# Mutating a minibinder against a Phyllobacterium DUF982 protein

The target is a DUF982 domain-containing protein from Phyllobacterium.

Target sequence: MDQNDFQPLTLETDQLGNLQTIDSVQGALDFLAIKWPPENDHYREKAIKMCKLAQQGKASATVARDVFVEAAKQSGLVIHPGSVVK

Starting minibinder: SSSSSSELRDRIHLNYWRFLNEVELEPRSITKEELRRRFKEEAIRELSASSESSGESPEEIERLIDRVLREMQDFIDDSFDDIVRRQEERLRQ

Folding the sequences together gives this model.
């Protein structure tokens, strides 16, 4: 509950096909802090603020996930939504 | 009532995030007061259009938007200042 779990996301983190799976608001925040492309810092900062609202209970984990997905797409990251689907 | 309101609350948060990203890309800065008013007006339009099949009235949507904006006031104030500053720095380059 404090961690705000959400339906998993798998992202490609570079052009070598490296993958990372994120399934919580904290996981999204860690990725935003550590692995985000530096040329897209404005999407990163705004996404961080929304995820922190979710940790405070002022936004849902679903919103934080949706914001993270949009920020990733705007930053050129590839999202693999079917990681949980055959 | 609470299930429907929870979905609208989520959409208001997403609309806020998208609005900030769009404003930062605009070719000129505007005042914080103008930005807040624009966000509310755009959120009402978008959420009213998307909620027509679910039956919420525009007045119900506006009340929820006002509540969410009050809850987010500190984040809105901080994010407006940051975005306007970054926009002005980008345009000066």
């Amino acid at each position: 509950m404090d961690q705000n779990d959400f339906q998993p996301l798998t992202l490609e983190t570079d052009q070598l096909g490296n993958l990372q799976t994120i399934d919580s608001v904290q996981g999204a925040l860690d990725f935003l802090a550590i692995k985000w492309p530096p040329e897209n810092d404005h999407y990163r900062e705004k996404a961080i603020k929304m995820c922190k609202l979710a940790q405070q209970g002022k936004a849902s984990a679903t919103v934080a996930r949706d914001v993270f997905v949009e920020a990733a797409k705007q930053s050129g990251l590839v999202i693999h939504p079917g990681s949980v689907v055959k | 009532s609470s299930s429907s309101s929870s979905e609208l609350r989520d959409r208001i948060h997403l609309n806020y995030w998208r609005f900030l990203n769009e404003v930062e890309l605009e070719p000129r800065s505007i005042t914080k007061e103008e930005l807040r008013r624009r966000f509310k007006e755009e959120a009402i339009r978008e959420l009213s259009a998307s909620s027509e099949s679910s039956g919420e009235s525009p007045e119900e949507i506006e009340r929820l938007i006002d509540r969410v904006l009050r809850e987010m006031q500190d984040f809105i104030d901080d994010s407006f200042d940051d975005i306007v500053r970054r926009q002005e720095e980008r345009l000066r380059q």

All structures and binding outcomes here are computational predictions, and none comes from an assay.

## Design 1

The binder mutations p.Trp17Tyr + p.Leu91Ala are predicted to improve binding over the starting sequence, and this design becomes the template. Trp17, in the binder's first helix, lies against target Lys46, Met50, Val67, Glu70 and Ala71. Tyrosine gives up Met50, keeps the rest and adds a hydrogen bond to target Gln74. A ring with a polar tip plausibly suits this greasy patch with its polar rim. Binder position 91 makes no lasting contact, so the tyrosine is the likelier cause, though it is not tested alone.

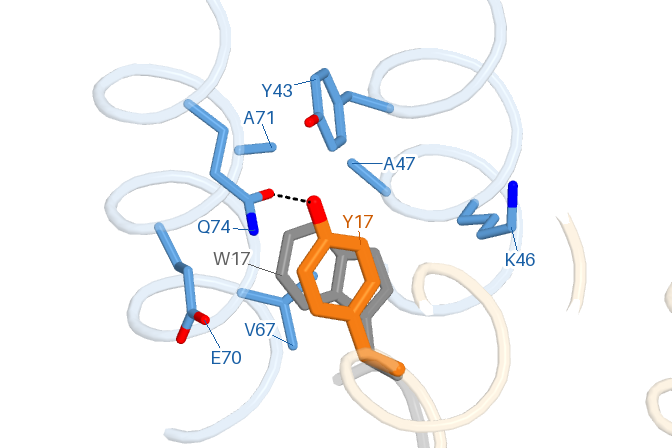
Close-up of p.Trp17Tyr, with the old side chain in gray, the new one in orange, and target residues including Lys46, Val67, Ala71 and Gln74 in blue. Only one of the repeated predictions is pictured each time, with dashes for its possible hydrogen bonds; the text follows the consensus of the predictions, so the two can differ.

## Design 2

With p.Leu25Glu + p.Ser54Ala + p.Pro58Arg + p.Asp78Glu, predicted affinity is higher, and all four mutations enter the template. Binder Glu25 hydrogen-bonds to target Tyr43, which the leucine never held. In the third helix, Glu78 keeps the aspartate's salt bridge to target Lys49 on a longer side chain. Binder positions 54 and 58 stay off the interface, and binder Asn21 stops resting on target Lys46. The new hydrogen bond may help, but the credit cannot be divided.

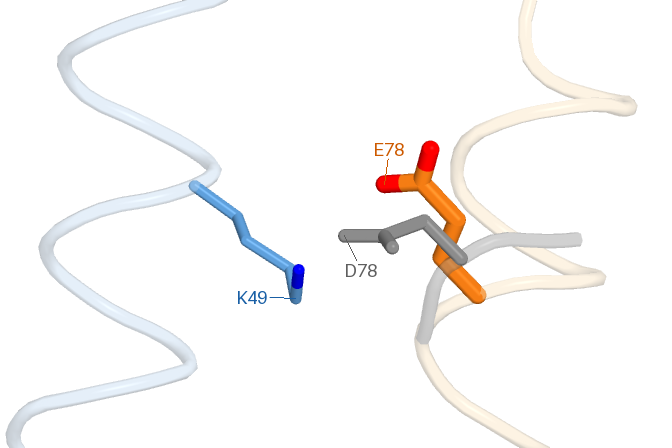
Close-up of p.Asp78Glu with target Lys49.

## Design 3

The pair p.Arg18Trp + p.Glu78Ala is far inferior to the template by the score and is dropped. No reliable binding mode emerges. In the template, binder Arg18 pairs with target Glu70, and binder Glu78 with target Lys49. Neither replacement carries a charge, so both helices probably lose an electrostatic anchor at once.

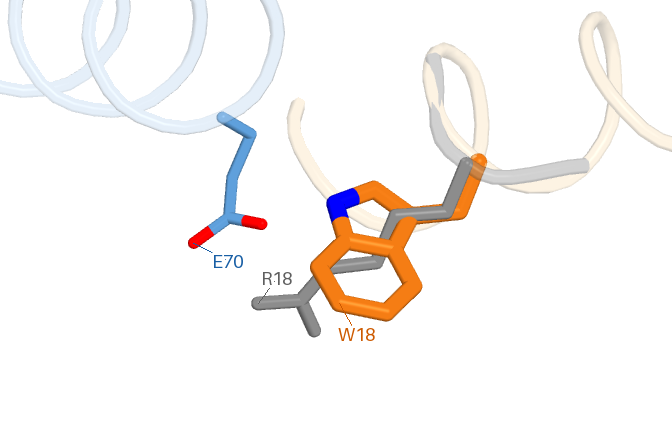
Close-up of p.Arg18Trp with target Glu70.

## Design 4

For p.Leu14Lys + p.Arg18His + p.Glu25Asn + p.Arg86Ser, predicted affinity is much lower, so the template stands. Binder Leu14 only grazes the target, whereas Lys14 lies along target Val63 and forms a salt bridge with Asp66. Against that, binder His18 hardly reaches target Glu70, Asn25 drops the bond to target Tyr43, and Ser86 gives up the salt bridge to target Glu45. Binder Asn21 also trades packing on target Tyr43 for a hydrogen bond to Lys46. The new ion pair apparently cannot pay for the losses.

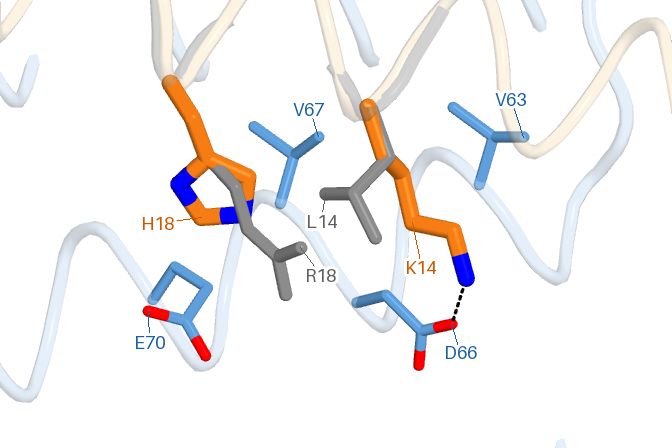
Close-up of p.Leu14Lys + p.Arg18His with target Val63, Asp66, Val67 and Glu70.

## Design 5

Introducing p.His13Leu + p.Asn21Arg is predicted to impair binding severely, and neither mutation is kept. Binder His13 nestles against target Met50, Ala59 and Val63, while leucine retains only Ala59. Binder Arg21 still meets target Tyr43 and adds contact with Gln74 and a salt bridge to Glu70. Binder Arg9 picks up a hydrogen bond to the backbone of target Lys58. Poorer packing at position 13 may outweigh these gains, or arginine may be too large for position 21.

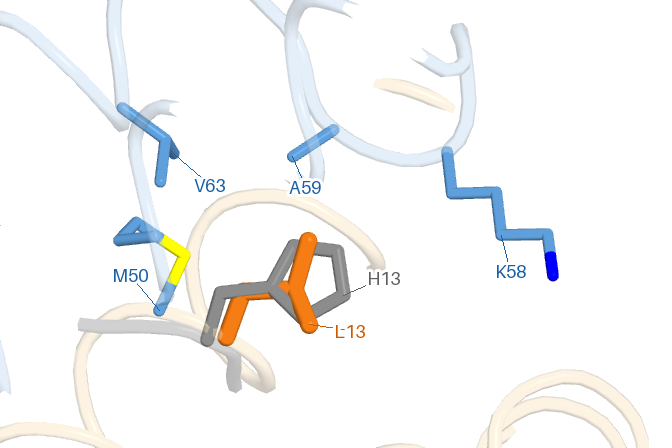
Close-up of p.His13Leu with target Met50, Lys58, Ala59 and Val63.

## Design 6

At the same positions, p.His13Phe + p.Asn21Trp is far inferior by the score, and the template is unchanged. Binder Phe13 keeps the histidine's contacts with target Met50, Ala59 and Val63. Binder Trp21 touches target Gln74 as well as Tyr43, and binder Arg9 again bonds to the target Lys58 backbone. These contacts do not explain the drop. Like design 5, this one removes a polar ring at 13 and adds bulk at 21, and either could be responsible.

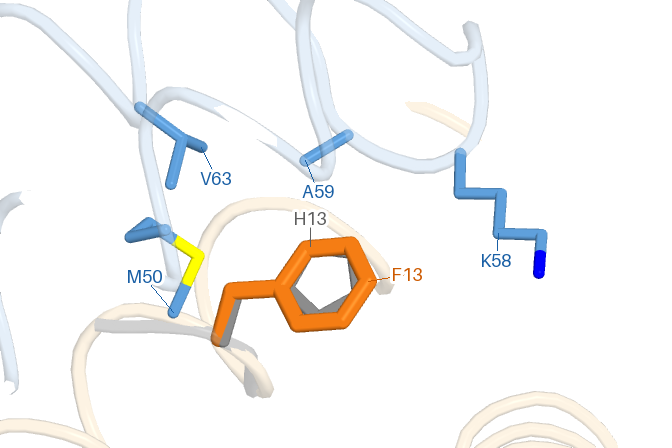
Close-up of p.His13Phe with target Met50, Lys58, Ala59 and Val63.

## Design 7

Predicted affinity is far lower with p.Tyr17Phe + p.Phe75Arg, which is set aside. The model finds no dependable placement for the binder. Phenylalanine lacks the hydroxyl that binder Tyr17 offers to target Gln74. Binder Phe75, in the third helix, normally covers target Lys49 and Leu53, so arginine would bring a positive charge beside a lysine and remove a hydrophobic ring. Both are plausible costs.

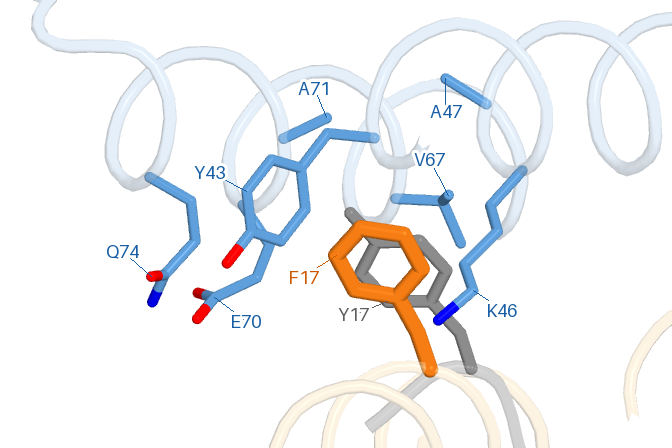
Close-up of p.Tyr17Phe with target residues including Lys46, Val67, Ala71 and Gln74.

## Design 8

The combination p.Glu24Thr + p.Phe75Lys is predicted to impair binding greatly and is not carried forward. How it would dock is uncertain. Binder Glu24 rests on target His42 and pairs with Lys46, and threonine is too short and too neutral to stand in. Lysine at binder position 75 again puts a cation where a ring covered target Lys49 and Leu53. Both mutations make the binder more positive opposite a lysine-rich helix, which is probably unfavorable.

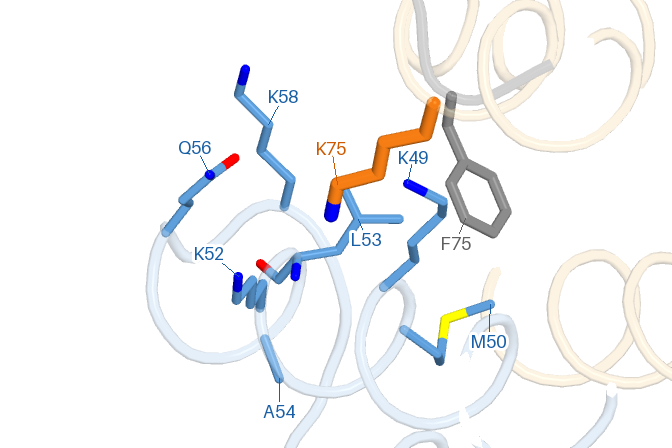
Close-up of p.Phe75Lys, laid onto the template's pose, with target residues including Lys49, Met50, Leu53 and Lys58.

## Design 9

By the score, p.Tyr17Val + p.Asp82Trp is far inferior, leaving the template in place. There is no trustworthy complex to inspect. Valine at binder position 17 is unlikely to span the patch from target Lys46 to Ala71, and cannot hydrogen-bond to Gln74. Binder Asp82 sits uncomfortably near target Glu45 but forms a salt bridge with Lys49. Tryptophan would remove that attraction along with the repulsion.

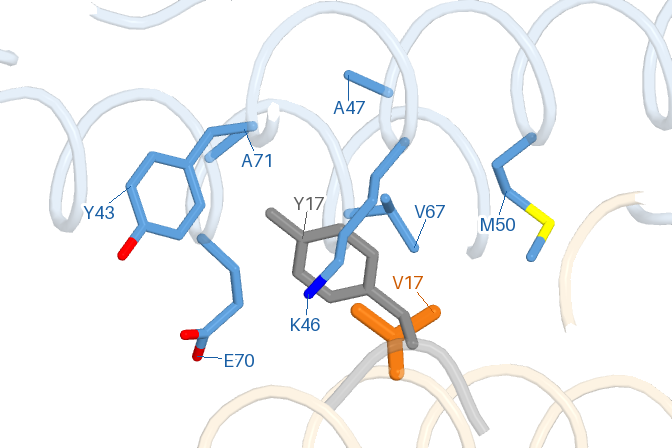
Close-up of p.Tyr17Val with target residues including Lys46, Met50, Val67 and Ala71.

## Design 10

Together, p.Arg18Tyr + p.Leu20Asp + p.Asn21His + p.Glu25Asn give lower predicted affinity, and the template is retained. Binder Tyr18 stays against target Glu70, with a hydrogen bond replacing the salt bridge. Binder Asp20 pairs with target Lys46 where leucine offered packing, and His21 touches that lysine as well as target Tyr43. Binder Asn25 loses the bond to Tyr43.

Elsewhere, binder Leu14 gains target Val63, but binder Tyr17 leaves target Ala71 and binder Glu78 releases target Lys49. Substitutes that still engage their partners may be why the decline is milder than in design 4.

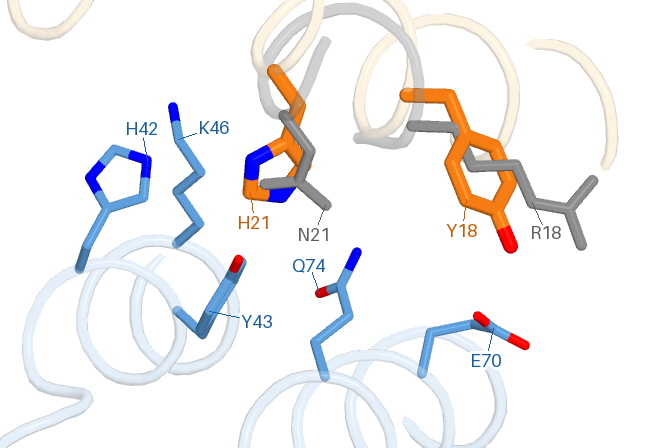
Close-up of p.Arg18Tyr + p.Asn21His with target residues including Tyr43, Lys46 and Glu70.

## Design 11

The set p.Asp10Ser + p.Tyr17Asp + p.Arg18Leu + p.Arg86Glu is predicted to impair binding heavily and is discarded. The binder's position cannot be assigned with confidence. In the template, binder Asp10 hydrogen-bonds to target Ser60 and leans on Val63, which a shorter serine may not manage. Binder Asp17 would put a charge on the hydrophobic patch, and Leu18 cannot pair with target Glu70. Binder Glu86 might relieve the arginine's repulsion from target Lys46, but would itself repel Glu45.

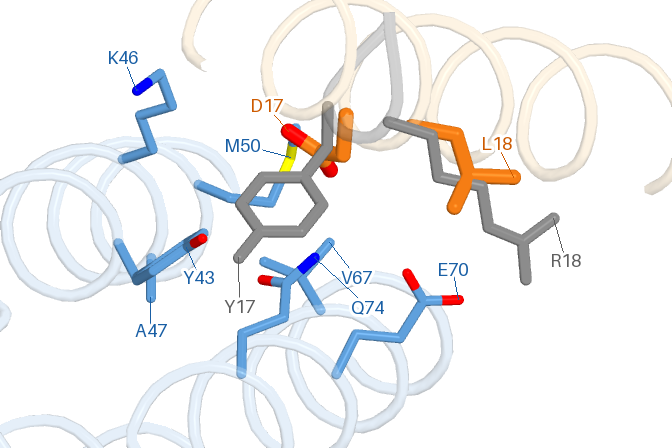
Close-up of p.Tyr17Asp + p.Arg18Leu, laid onto the template's pose, with target residues including Lys46, Val67, Glu70 and Gln74.

## Design 12

With p.Leu14Val + p.Arg18Lys + p.Glu25Gln + p.Phe75Asp, the design is far inferior by the score, so nothing is adopted. Binder Val14 remains marginal, just brushing target Asp66. Binder Lys18 touches target Glu70 without the salt bridge, suggesting that arginine's reach and shape matter beyond its charge. Binder Gln25 loses target Tyr43 and only skims His42. Binder Asp75 keeps target Leu53 and pairs with Lys58, but no longer covers Lys49. Binder Arg86 also lets go of target Glu45, so the damage seems widely spread.

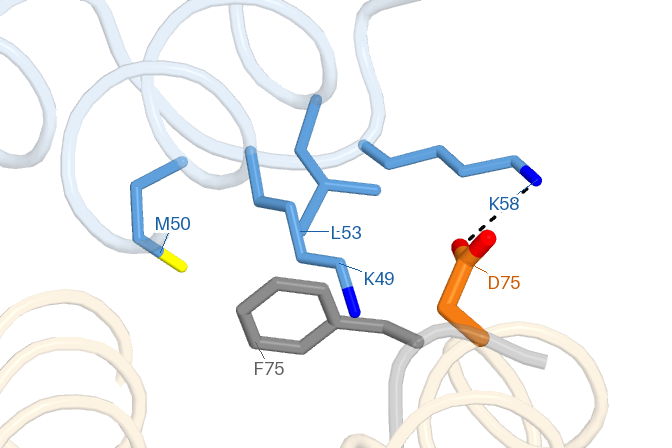
Close-up of p.Phe75Asp with target Lys49, Met50, Leu53 and Lys58.

## Design 13

Predicted affinity is sharply lower for p.Leu20Lys + p.Glu25Gln, and the template stays. No convincing complex forms in the model. Binder Leu20 lies against target Lys46, so a lysine here would set like charges side by side. Glutamine at binder position 25 did not keep the bond to target Tyr43 in design 12 and may miss it again.

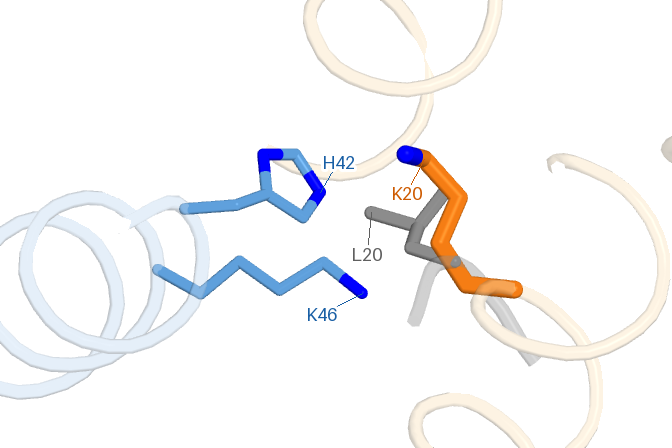
Close-up of p.Leu20Lys with target His42 and Lys46.

## Design 14

The mutations p.Asp10Glu + p.Asn21Leu + p.Glu25Tyr + p.Arg86Lys are predicted to impair binding by a wide margin and are left behind. The docking is too uncertain to give new contacts. Binder Glu10 and Lys86 keep their charges but change the geometry offered to target Ser60 and Glu45, respectively. Binder Leu21 and Tyr25 replace both polar side chains that meet target Tyr43. No single cause can be picked out.

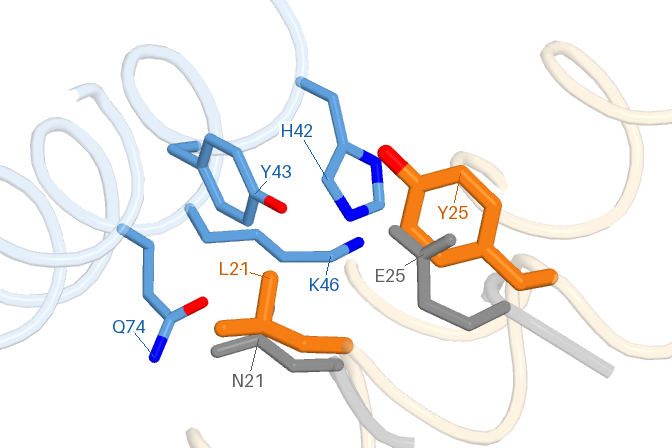
Close-up of p.Asn21Leu + p.Glu25Tyr with target His42, Tyr43, Lys46 and Gln74.

## Design 15

Against the template, p.Leu14Pro + p.Glu25Ser + p.Phe75Met + p.Glu78Asp is far inferior by the score and is not kept. Its binding mode is unresolved. Proline at binder position 14 falls within the first helix, where it would break backbone hydrogen bonding and could displace the neighboring interface residues. Binder Ser25 may fall short of target Tyr43, and Met75 removes the ring from target Lys49 and Leu53. Binder Asp78 paired with Lys49 in design 1, making it a weaker suspect.

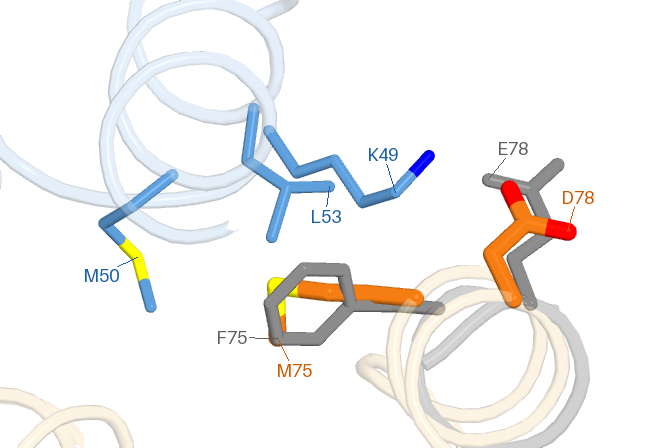
Close-up of p.Phe75Met + p.Glu78Asp, laid onto the template's pose, with target Lys49, Met50 and Leu53.

## Design 16

For p.Leu14Ile + p.Glu24Ser, predicted affinity is lower, and the template holds. Binder Ile14 settles on target Val63, where leucine only brushed Asp66, Val67 and Glu70. Binder Ser24, however, loses both target His42 and the salt bridge to Lys46, and binder Tyr17 slips off target Ala71. As in design 8, the likely lesson is that a short hydroxyl side chain cannot replace the glutamate.

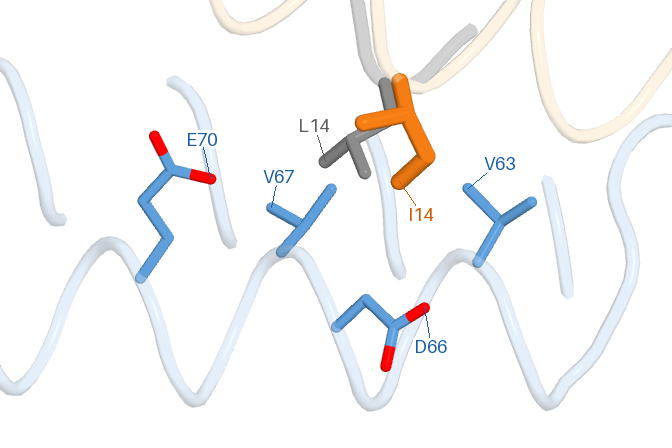
Close-up of p.Leu14Ile with target Val63, Asp66, Val67 and Glu70.

## Design 17

The pair p.Glu52Ile + p.Gln73Ser is predicted to improve binding, giving a new template. Binder position 52 is in a loop and position 73 in the third helix, and neither holds the target before or after mutation. The visible change is a new salt bridge from binder Arg85 to target Glu45. A small shift in the third helix could account for it, but the contacts do not show how either mutation acts.

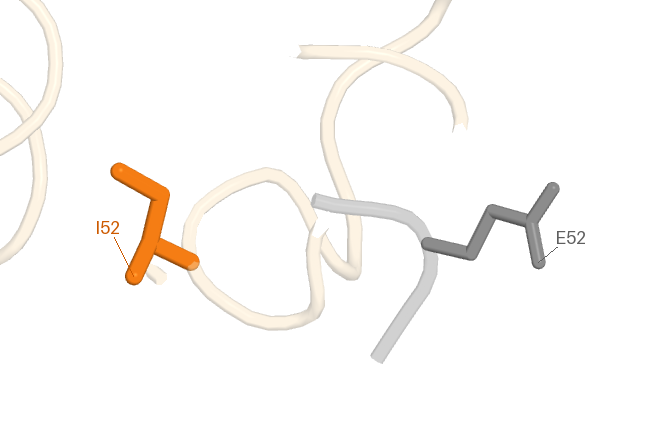
Close-up of p.Glu52Ile, with the old binder laid onto the new pose and no target residue near enough to draw.

## Design 18

By the score, p.Ile44Leu + p.Arg67Glu is inferior to the new template and is dropped. These positions, in the binder's second and third helices, make no sustained contact with the target in either form. Binder His13 gains a hydrogen bond to the target Lys58 backbone, and binder Asn21 gains one to target Lys46, so the contacts do not explain the decline. Altered packing or charge balance within the binder is possible.

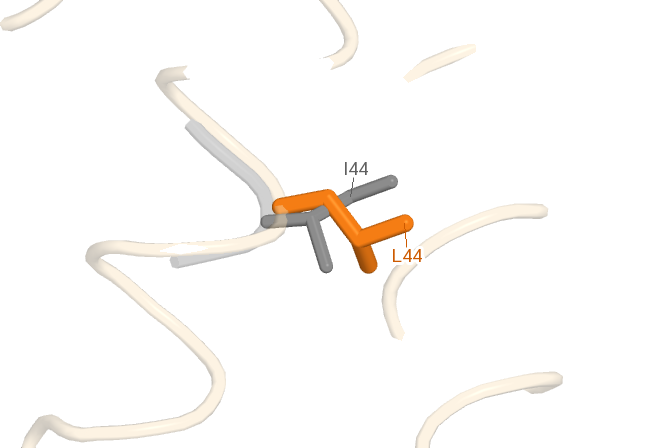
Close-up of p.Ile44Leu, with no target residue near enough to draw.

## The final design

Design 17 is the best overall, far superior to the starting binder by the score, and its interface is modelled with confidence. It carries p.Trp17Tyr + p.Leu25Glu + p.Glu52Ile + p.Ser54Ala + p.Pro58Arg + p.Gln73Ser + p.Asp78Glu + p.Leu91Ala.

Final sequence: SSSSSSELRDRIHLNYYRFLNEVEEEPRSITKEELRRRFKEEAIRELSASSISAGESREEIERLIDRVLREMSDFIDESFDDIVRRQEERARQ

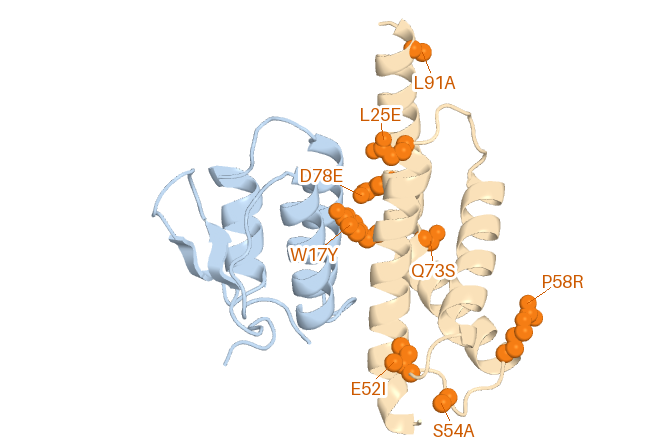
The whole final complex, with the target in pale blue, the binder in pale orange and the side chains that differ from the start as orange spheres.

## What this target wants

Because mutations always come in groups, each preference is an inference. The predictions favor a first helix centered on binder Tyr17, whose ring covers target Lys46, Val67 and Ala71 while its hydroxyl meets Gln74. They also favor a polar ring at binder position 13 against target Met50, Ala59 and Val63, leucine at 20 against target Lys46, and a small asparagine at 21 against target Tyr43. On the third helix, binder Phe75 provides hydrophobic cover for target Lys49, Met50 and Leu53.

Around this core, the predictions favor complementary polar and charged groups. Binder Asp10 meets target Ser60, binder Arg18 meets target Glu70, and binder Glu24 meets target Lys46. Binder Glu78 and Asp82 share target Lys49, while binder Arg85 and Arg86 share target Glu45. Every design replacing binder Glu25 scores lower, although its bond to target Tyr43 is absent from the final interface.

The predictions argue against cations at binder positions 20 and 75, small or charged residues at 17, bulk at 21, proline within the first helix, and shortening the side chains that form salt bridges. They favor preserving these contacts over trading them for new ones, and they suggest that positions away from the interface can matter too.